# Replacements in a minibinder against SecB

The target is the bacterial preprotein translocase subunit SecB.

Target sequence: MMNEEIKSVLRFENYIVKKVLFEYNLQYNNEEAIDIKFDVDADYCVNEEDGSMQVTLETYVFNGEDKTKYPFSMEMEVVGFFSISNVSEEQIENFKPNAVAILFPYVRALISSYTANANVTPLILPPINVNQLLRSKK

Starting binder sequence: NPPKSDDEIIDEYLELLKDALPEEPEEFKNMDYDDKWAKLFHILQAQGVKEFELDVMDKLVEKIRKQQ

A model of the two together, with the target as the first chain:
Amino acid sequence: MMNEEIKSVLRFENYIVKKVLFEYNLQYNNEEAIDIKFDVDADYCVNEEDGSMQVTLETYVFNGEDKTKYPFSMEMEVVGFFSISNVSEEQIENFKPNAVAILFPYVRALISSYTANANVTPLILPPINVNQLLRSKK
Amino acid sequence: NPPKSDDEIIDEYLELLKDALPEEPEEFKNMDYDDKWAKLFHILQAQGVKEFELDVMDKLVEKIRKQQ
Repeated sequence: MMNEEIKSVLRFENYIVKKVLFEYNLQYNNEEAIDIKFDVDADYCVNEEDGSMQVTLETYVFNGEDKTKYPFSMEMEVVGFFSISNVSEEQIENFKPNAVAILFPYVRALISSYTANANVTPLILPPINVNQLLRSKK
Repeated sequence: NPPKSDDEIIDEYLELLKDALPEEPEEFKNMDYDDKWAKLFHILQAQGVKEFELDVMDKLVEKIRKQQ
């Protein structure tokens, strides 16, 4: 018998920056405007016994085969730590888009802050629906 | 104490949000669902809310949408 009064609860505990790789291109001298090249992947690690979920957002800026076209390249891995109560497999899947949405603004802010501290023009990502982008990769 | 109803929780959240909503109301109004959800989550967490029921948050987003 299912108890409909027991509700699933999400807590965002913390995040960490697991990896930052920044490489400036000293040979770059293009004065023309460049389009932002951004990519993201998500990885999920769930422990149903204690209700913990880790979401890793792996982000890439200006990464690719021809790095000479861009002033720098950047990789960042951010891990979000979440607690979920009253979990089922279906409920875990329902939480994943919310966890990504919770975590991505930190990634956006970190990219802007890091590029500003690297003394390049601060990179402000345009509005991005990250969950829609992640779904399109399936 | 009896548990709070969803409507009571939503009213408390609306009170917490009244002075903290985004500076650009049109920007918030035009966000898609996931972005609105996450924005409200972060405001409420900054105000001290630690545990979030998904059903309540979905209802909150919808209620704010109808007020716009």

All structures and binding outcomes described here are computed predictions, not measurements.

## Step 1: F41H

Phe41, in the binder's third helix, rests against SecB Phe12 and Ile102. With histidine there, the design is expected to be a much weaker binder than the starting sequence, which remains the baseline (the best design so far). No reliable placement on SecB emerges. A smaller, polar ring probably covers these hydrophobic side chains poorly.

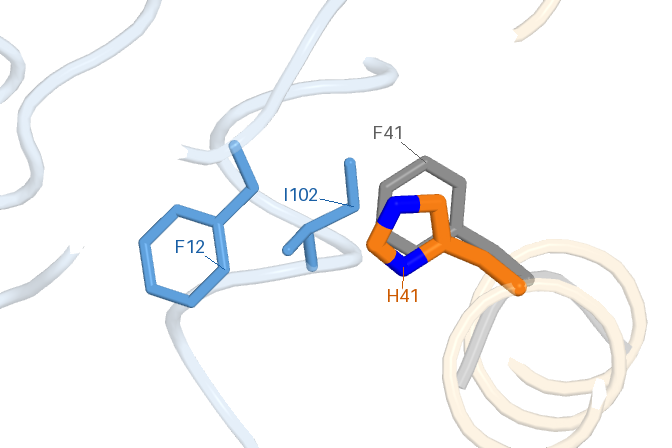
F41H beside SecB Phe12 and Ile102, with the old side chain gray, the new one orange and target residues blue. Only one of the repeated predictions is pictured each time, with dashes for its possible hydrogen bonds; the description keeps to bonds found in a majority of the models.

## Step 2: E51R and E53L

In a binder loop, Glu51 touches SecB Val9 and forms a salt bridge with SecB Arg11, while Glu53 lies against SecB Lys7. Replacing them with arginine and leucine is computed to be highly unfavorable, and the baseline stays. The new contacts are uncertain, but losing acidic groups and adding a positive charge plausibly suits this basic stretch badly.

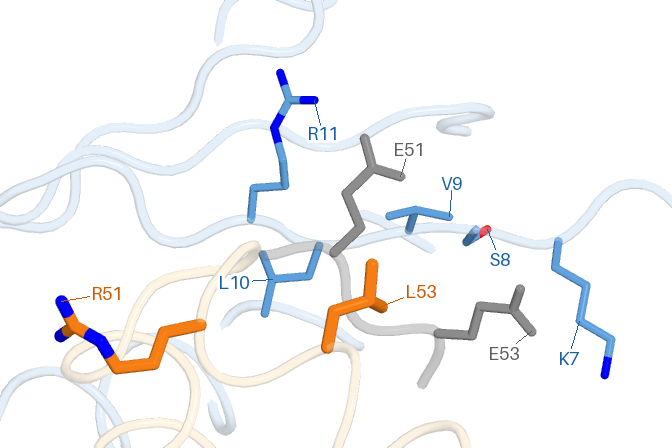
E51R and E53L overlaid on the baseline pose, along SecB Lys7 to Arg11.

## Step 3: Q45L and F52D

Binder Gln45, in helix 3 against SecB Phe12, becomes leucine. Loop residue Phe52, whose backbone hydrogen-bonds to that of SecB Leu10, becomes aspartate. A much weaker binder is expected, so neither is kept. The complex is poorly defined. A charge beside the target's leucine may be costly, though the two effects cannot be separated.

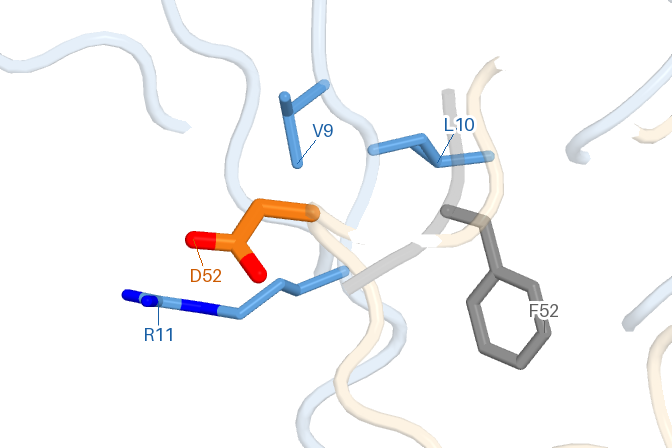
F52D overlaid on the baseline pose, near SecB Val9, Leu10 and Arg11.

## Step 4: E51Q and F52A

Glutamine replaces binder Glu51, the partner of SecB Arg11, and alanine replaces Phe52, opposite SecB Leu10. The pair is computed to be strongly unfavorable and is dropped. With no dependable structure, one can only infer that the loop misses the charge, the aromatic bulk or both.

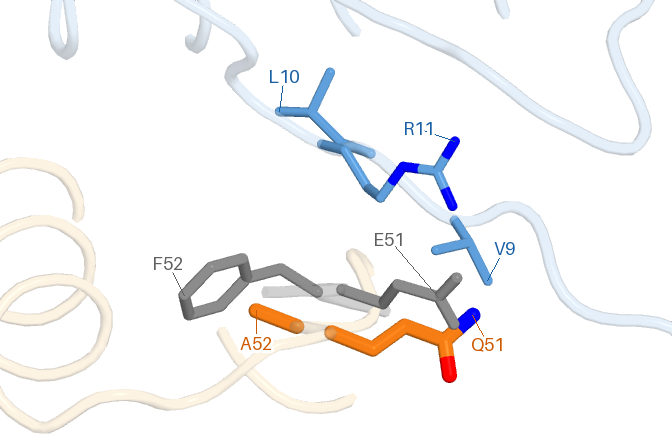
E51Q and F52A on the baseline pose, with SecB Val9, Leu10 and Arg11.

## Step 5: F52W and E53Q

Binder Phe52, paired with SecB Leu10, becomes tryptophan, and Glu53, next to SecB Lys7, becomes glutamine. This variant is expected to be a far weaker binder and is set aside. Its position on the target is unresolved, so contacts cannot show whether the larger ring or the lost charge matters.

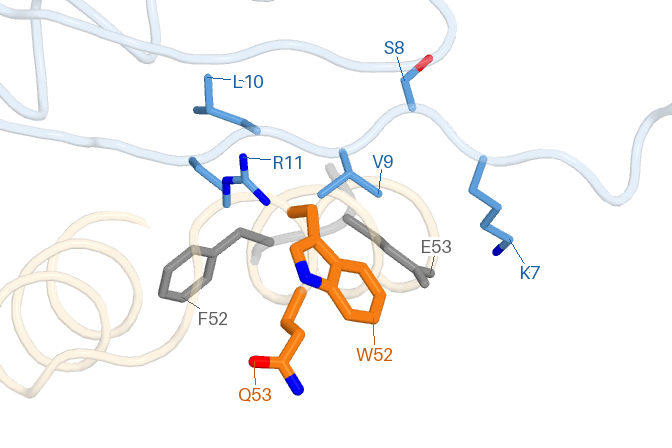
F52W and E53Q on the baseline pose, alongside SecB Lys7 to Arg11.

## Step 6: Q45K and F52L

Lysine takes the place of binder Gln45, which touches SecB Phe12, and leucine that of Phe52, beside SecB Leu10. The result is computed to be very unfavorable, and the baseline holds. No trustworthy arrangement appears. Added positive charge and loss of the aromatic ring are both possible causes.

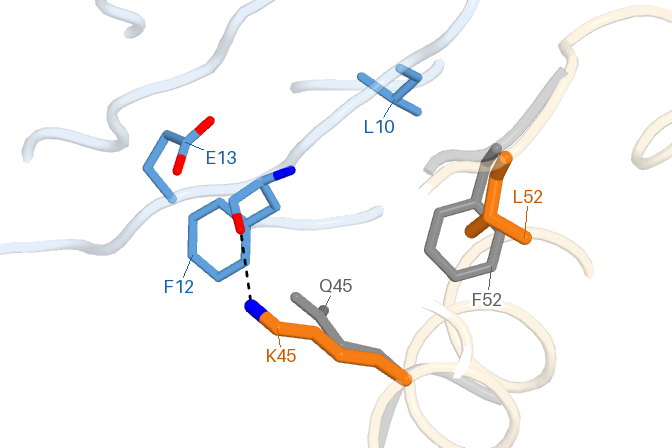
Q45K and F52L with SecB Leu10, Phe12 and Glu13.

## Step 7: A38W

Binder Ala38, in helix 3, sits against SecB Ala101. Tryptophan here is expected to give a much weaker binder, so alanine stays. The variant finds no convincing fit, probably because an indole ring cannot enter the narrow space where two helices meet through alanines.

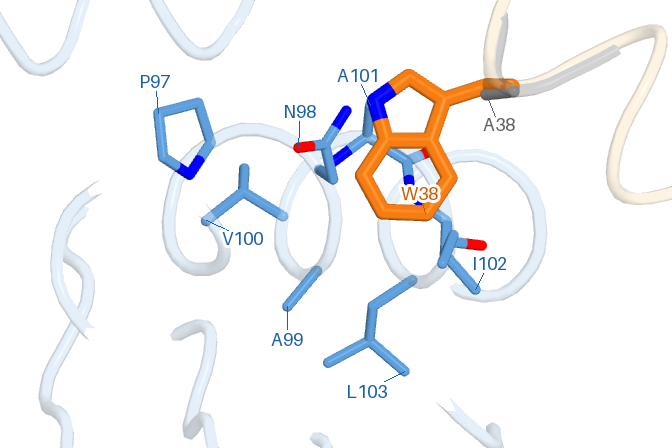
A38W overlaid on the baseline pose, with SecB Pro97 to Leu103.

## Step 8: W37F and F52E

Binder Trp37, in helix 3 against SecB Asn98 and Ile102, becomes phenylalanine, while Phe52, across from SecB Leu10, becomes glutamate. Together they are computed to be highly unfavorable and are discarded. The binding geometry is uncertain. Both reduce the nonpolar surface available for burial, so either could contribute.

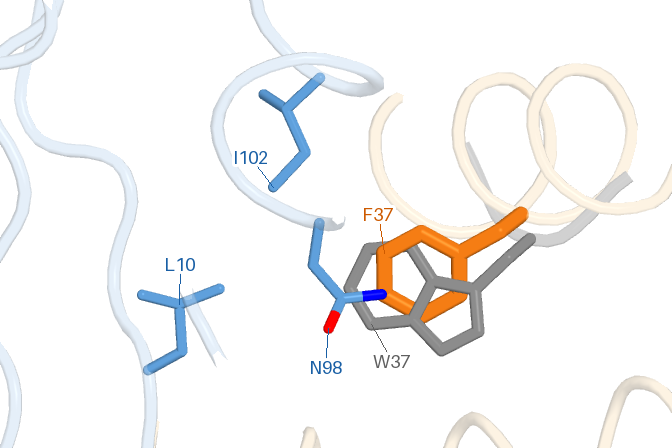
W37F on the baseline pose, near SecB Leu10, Asn98 and Ile102.

## Step 9: F41N and E51Y

Asparagine replaces binder Phe41, which covers SecB Phe12 and Ile102, and tyrosine replaces Glu51, which meets SecB Val9 and Arg11. The design is expected to be a much weaker binder and is not retained. It cannot be placed with confidence, perhaps because it gives up a hydrophobic anchor and a salt bridge together.

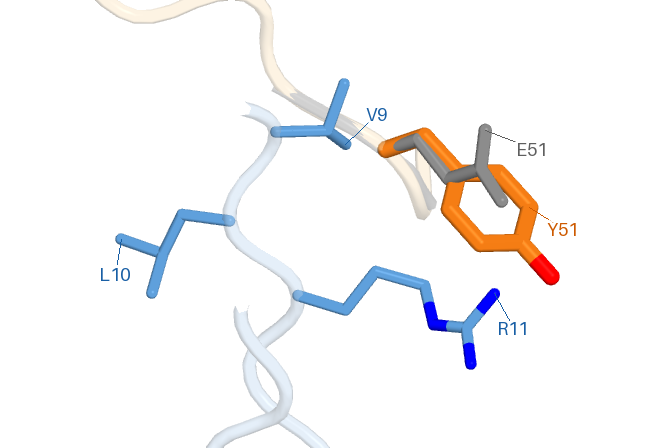
E51Y on the baseline pose, beside SecB Val9, Leu10 and Arg11.

## Step 10: F41Y

This replacement adds only a hydroxyl to binder Phe41, the ring against SecB Phe12 and Ile102. It is computed to be strongly unfavorable, and phenylalanine stays. No reliable complex results. Histidine, asparagine and tyrosine all bring polar groups, which suggests that this site prefers a wholly nonpolar side chain.

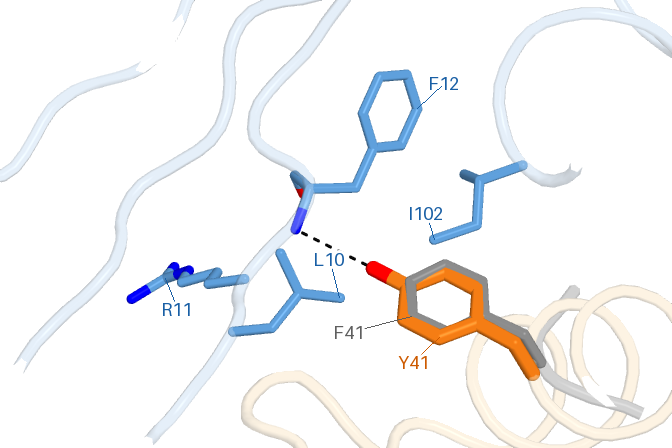
F41Y among SecB Leu10, Arg11, Phe12 and Ile102.

## Step 11: D55W

Binder Asp55, in helix 4, forms a salt bridge with SecB Lys7. The tryptophan variant is expected to be a far weaker binder and is dropped. Its contacts are undetermined, and either lost charge or added bulk could be responsible.

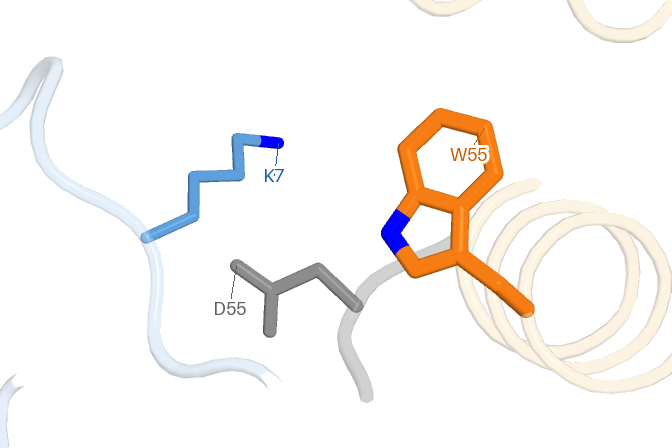
D55W overlaid on the baseline pose, beside SecB Lys7.

## Step 12: D55L

Leucine now replaces the same binder aspartate facing SecB Lys7. This too is computed to be very unfavorable, leaving the baseline unchanged. Again no clear pose emerges. Since hydrophobic residues of different sizes fare alike, loss of the carboxylate is a likelier explanation than bulk.

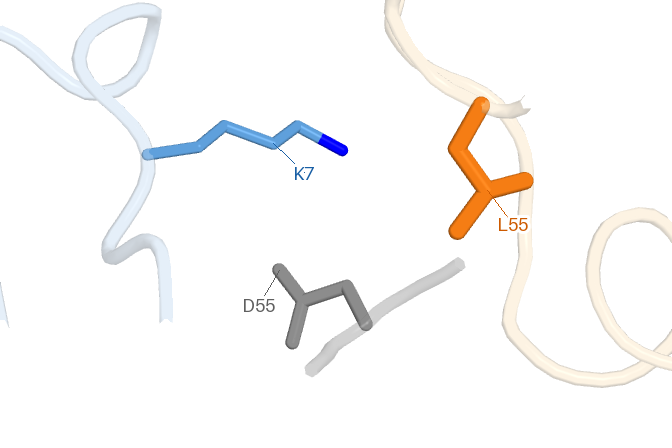
D55L overlaid on the baseline pose, beside SecB Lys7.

## Step 13: D32T and H42V

Binder loop residue Asp32 hydrogen-bonds to SecB Asn129. Binder His42, in helix 3, touches SecB Ile102 and Tyr106 and hydrogen-bonds to the Ile102 backbone. With threonine and valine in their places, a weaker binder is expected, and neither is kept.

Thr32 has no lasting contact with the target, and Val42 only grazes SecB Tyr106. The lost hydrogen bonds probably matter, in unknown proportions.

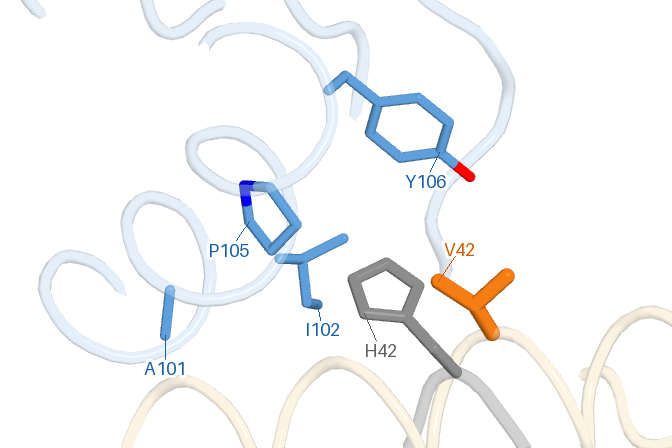
H42V with SecB Ala101, Ile102, Pro105 and Tyr106.

## Step 14: F52W

Binder Phe52, bonded through its backbone to SecB Leu10, becomes tryptophan with no accompanying replacement. The design is expected to be a stronger binder and becomes the baseline.

Trp52 keeps the backbone bond and also packs against Leu10. Binder Trp37 gains contact with SecB Leu10 and Phe95, and binder Ala38 with SecB Ile102, so the larger ring seems to tighten a shared hydrophobic cluster. The loss in step 5 therefore likely comes from E53Q, alone or in combination with the tryptophan.

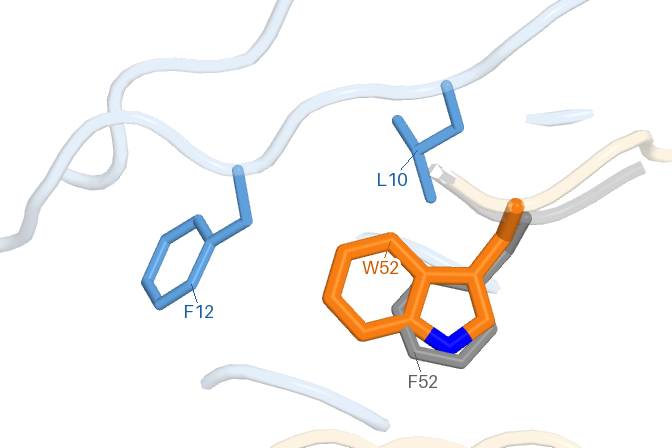
F52W beside SecB Leu10 and Phe12.

## Step 15: D35E and E53P

Binder Asp35, in helix 3 and just brushing SecB Ala101, becomes glutamate. Glu53, against SecB Lys7, becomes proline. The pair is computed to be favorable, and both join the baseline.

Glu35 lightly touches SecB Ala101, Ile128 and Asn129, while Pro53 rests on SecB Val9. Proline may hold the loop in a shape suited to the target strand, although neither replacement is tested alone.

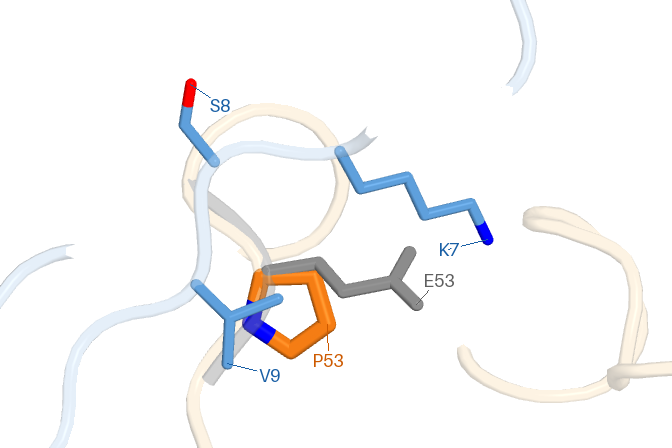
E53P next to SecB Lys7, Ser8 and Val9.

## Step 16: H42D and L54F

Aspartate replaces binder His42, which meets SecB Ile102 and Tyr106. Phenylalanine replaces Leu54 of helix 4, which now shares a backbone hydrogen bond with SecB Ser8 and nestles against SecB Ser8, Ile84 and Phe95. The variant is expected to be a weaker binder and is not carried forward.

The binder adopts a different pose. Asp42 makes no stable contact, and Phe54 lies against SecB Pro97, Asn131, Gln132 and Arg135. Losing the histidine, crowding the leucine's site, or both may drive the shift.

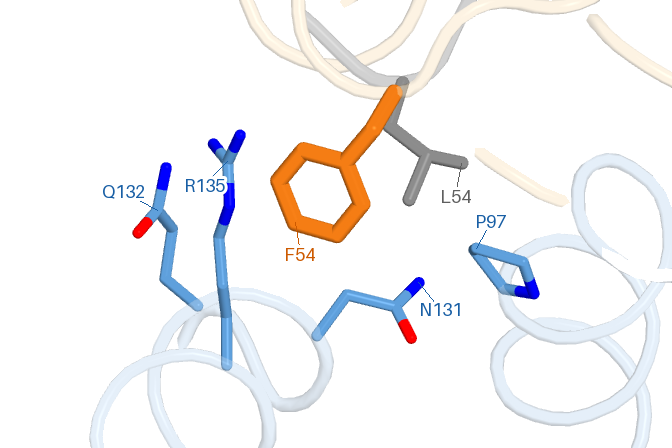
L54F with SecB Pro97, Asn131, Gln132 and Arg135, the earlier binder overlaid on the new pose.

## Step 17: H42N

Binder His42, with its bond to the SecB Ile102 backbone and its contact with SecB Tyr106, becomes asparagine. This is computed to be highly unfavorable, so histidine remains. The variant has no dependable placement. Asparagine can also donate a hydrogen bond, which suggests that the ring's reach and packing matter, consistent with the valine and aspartate variants.

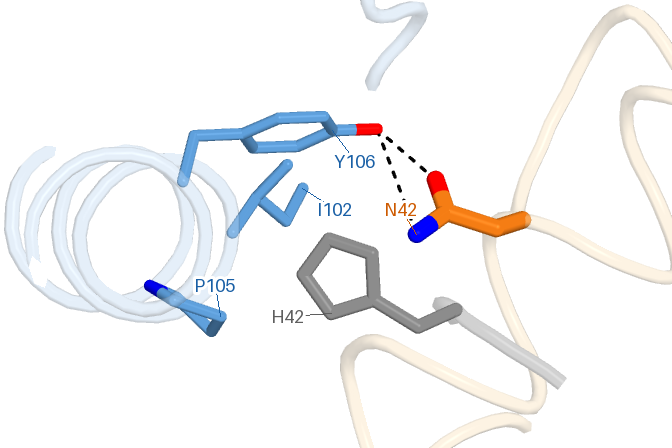
H42N near SecB Ile102, Pro105 and Tyr106.

## Step 18: P3N and D34P

Binder Pro3, in the N-terminal loop without a steady target partner, becomes asparagine. Asp34, early in helix 3 and now against SecB Pro97, becomes proline. A stronger binder is expected, and both enter the baseline.

Asn3 also lacks a steady partner, but Pro34 touches SecB Pro97 and Asn98. Binder Glu35 now packs against SecB Ala101 and hydrogen-bonds to SecB Asn131. Proline often suits a helix's first turn and may help seat this one, though a contribution from P3N cannot be excluded.

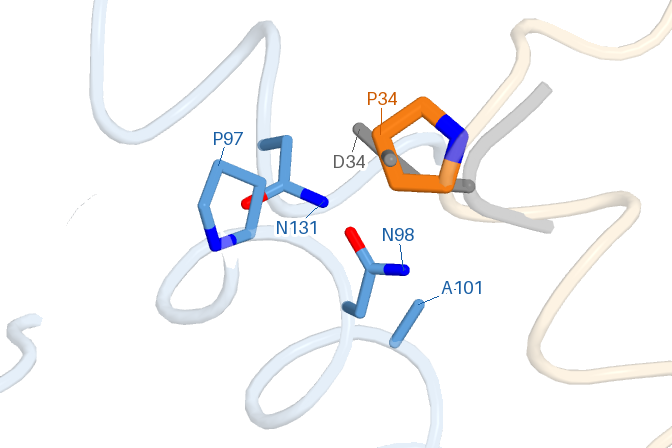
D34P with SecB Pro97, Asn98, Ala101 and Asn131.

## Step 19: N1S

Serine replaces the binder's first residue, Asn1, which has no persistent contact with SecB. The replacement is computed to be roughly neutral, and the baseline is kept. Ser1 is likewise unengaged. The hydrogen bond from the binder's Lys4 backbone to SecB Lys7 disappears, suggesting that it adds little.

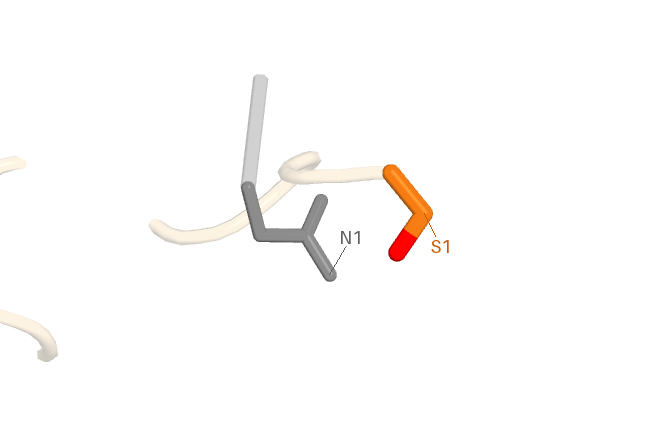
N1S with the earlier binder overlaid on the new pose and no target residue near enough to draw.

## The final design and what SecB wants from a binder

The best design is that of step 18. It carries P3N, D34P, D35E, F52W and E53P, has a confidently predicted interface, and is expected to be a much stronger binder than the start.

Final sequence: NPNKSDDEIIDEYLELLKDALPEEPEEFKNMDYPEKWAKLFHILQAQGVKEWPLDVMDKLVEKIRKQQ

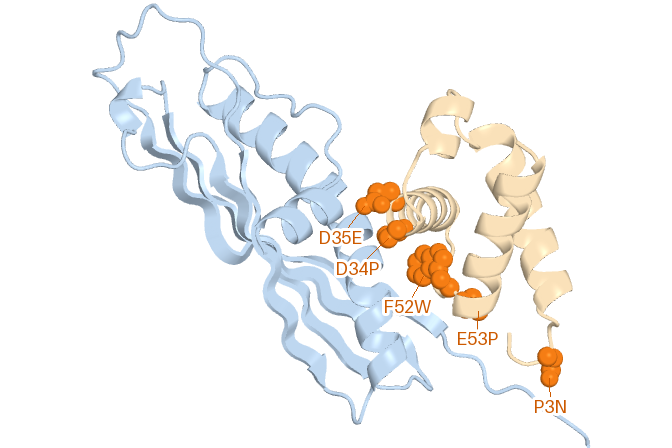
The whole final complex, with SecB pale blue, the binder pale orange and side chains that differ from the start as orange spheres.

The predictions favor a binder helix that covers the hydrophobic surface around SecB Leu10, Phe12, Phe95, Ala101 and Ile102. On that helix they favor a small side chain at 38, a nonpolar phenylalanine at 41, and a histidine at 42 that both packs and hydrogen-bonds. Binder Trp37 supplies broad contact, and Pro34 and Glu35 engage the edge of the site, though none of these is tested alone.

They also favor a binder segment that pairs backbone to backbone with SecB Ser8 and Leu10. Here Glu51 meets SecB Arg11, Trp52 covers SecB Leu10, Pro53 lies on SecB Val9, and Leu54 reaches SecB Ile84 and Phe95. The evidence is clearest for the large aromatic at 52.

The predictions argue against bulk at binder position 38, polar groups at 41 and loss of the histidine ring at 42. They also disfavor hydrophobic replacements at 55, at least in the starting design. Removing the acid at 51 or the aromatic at 52 looks risky as well, although that evidence comes only from paired replacements.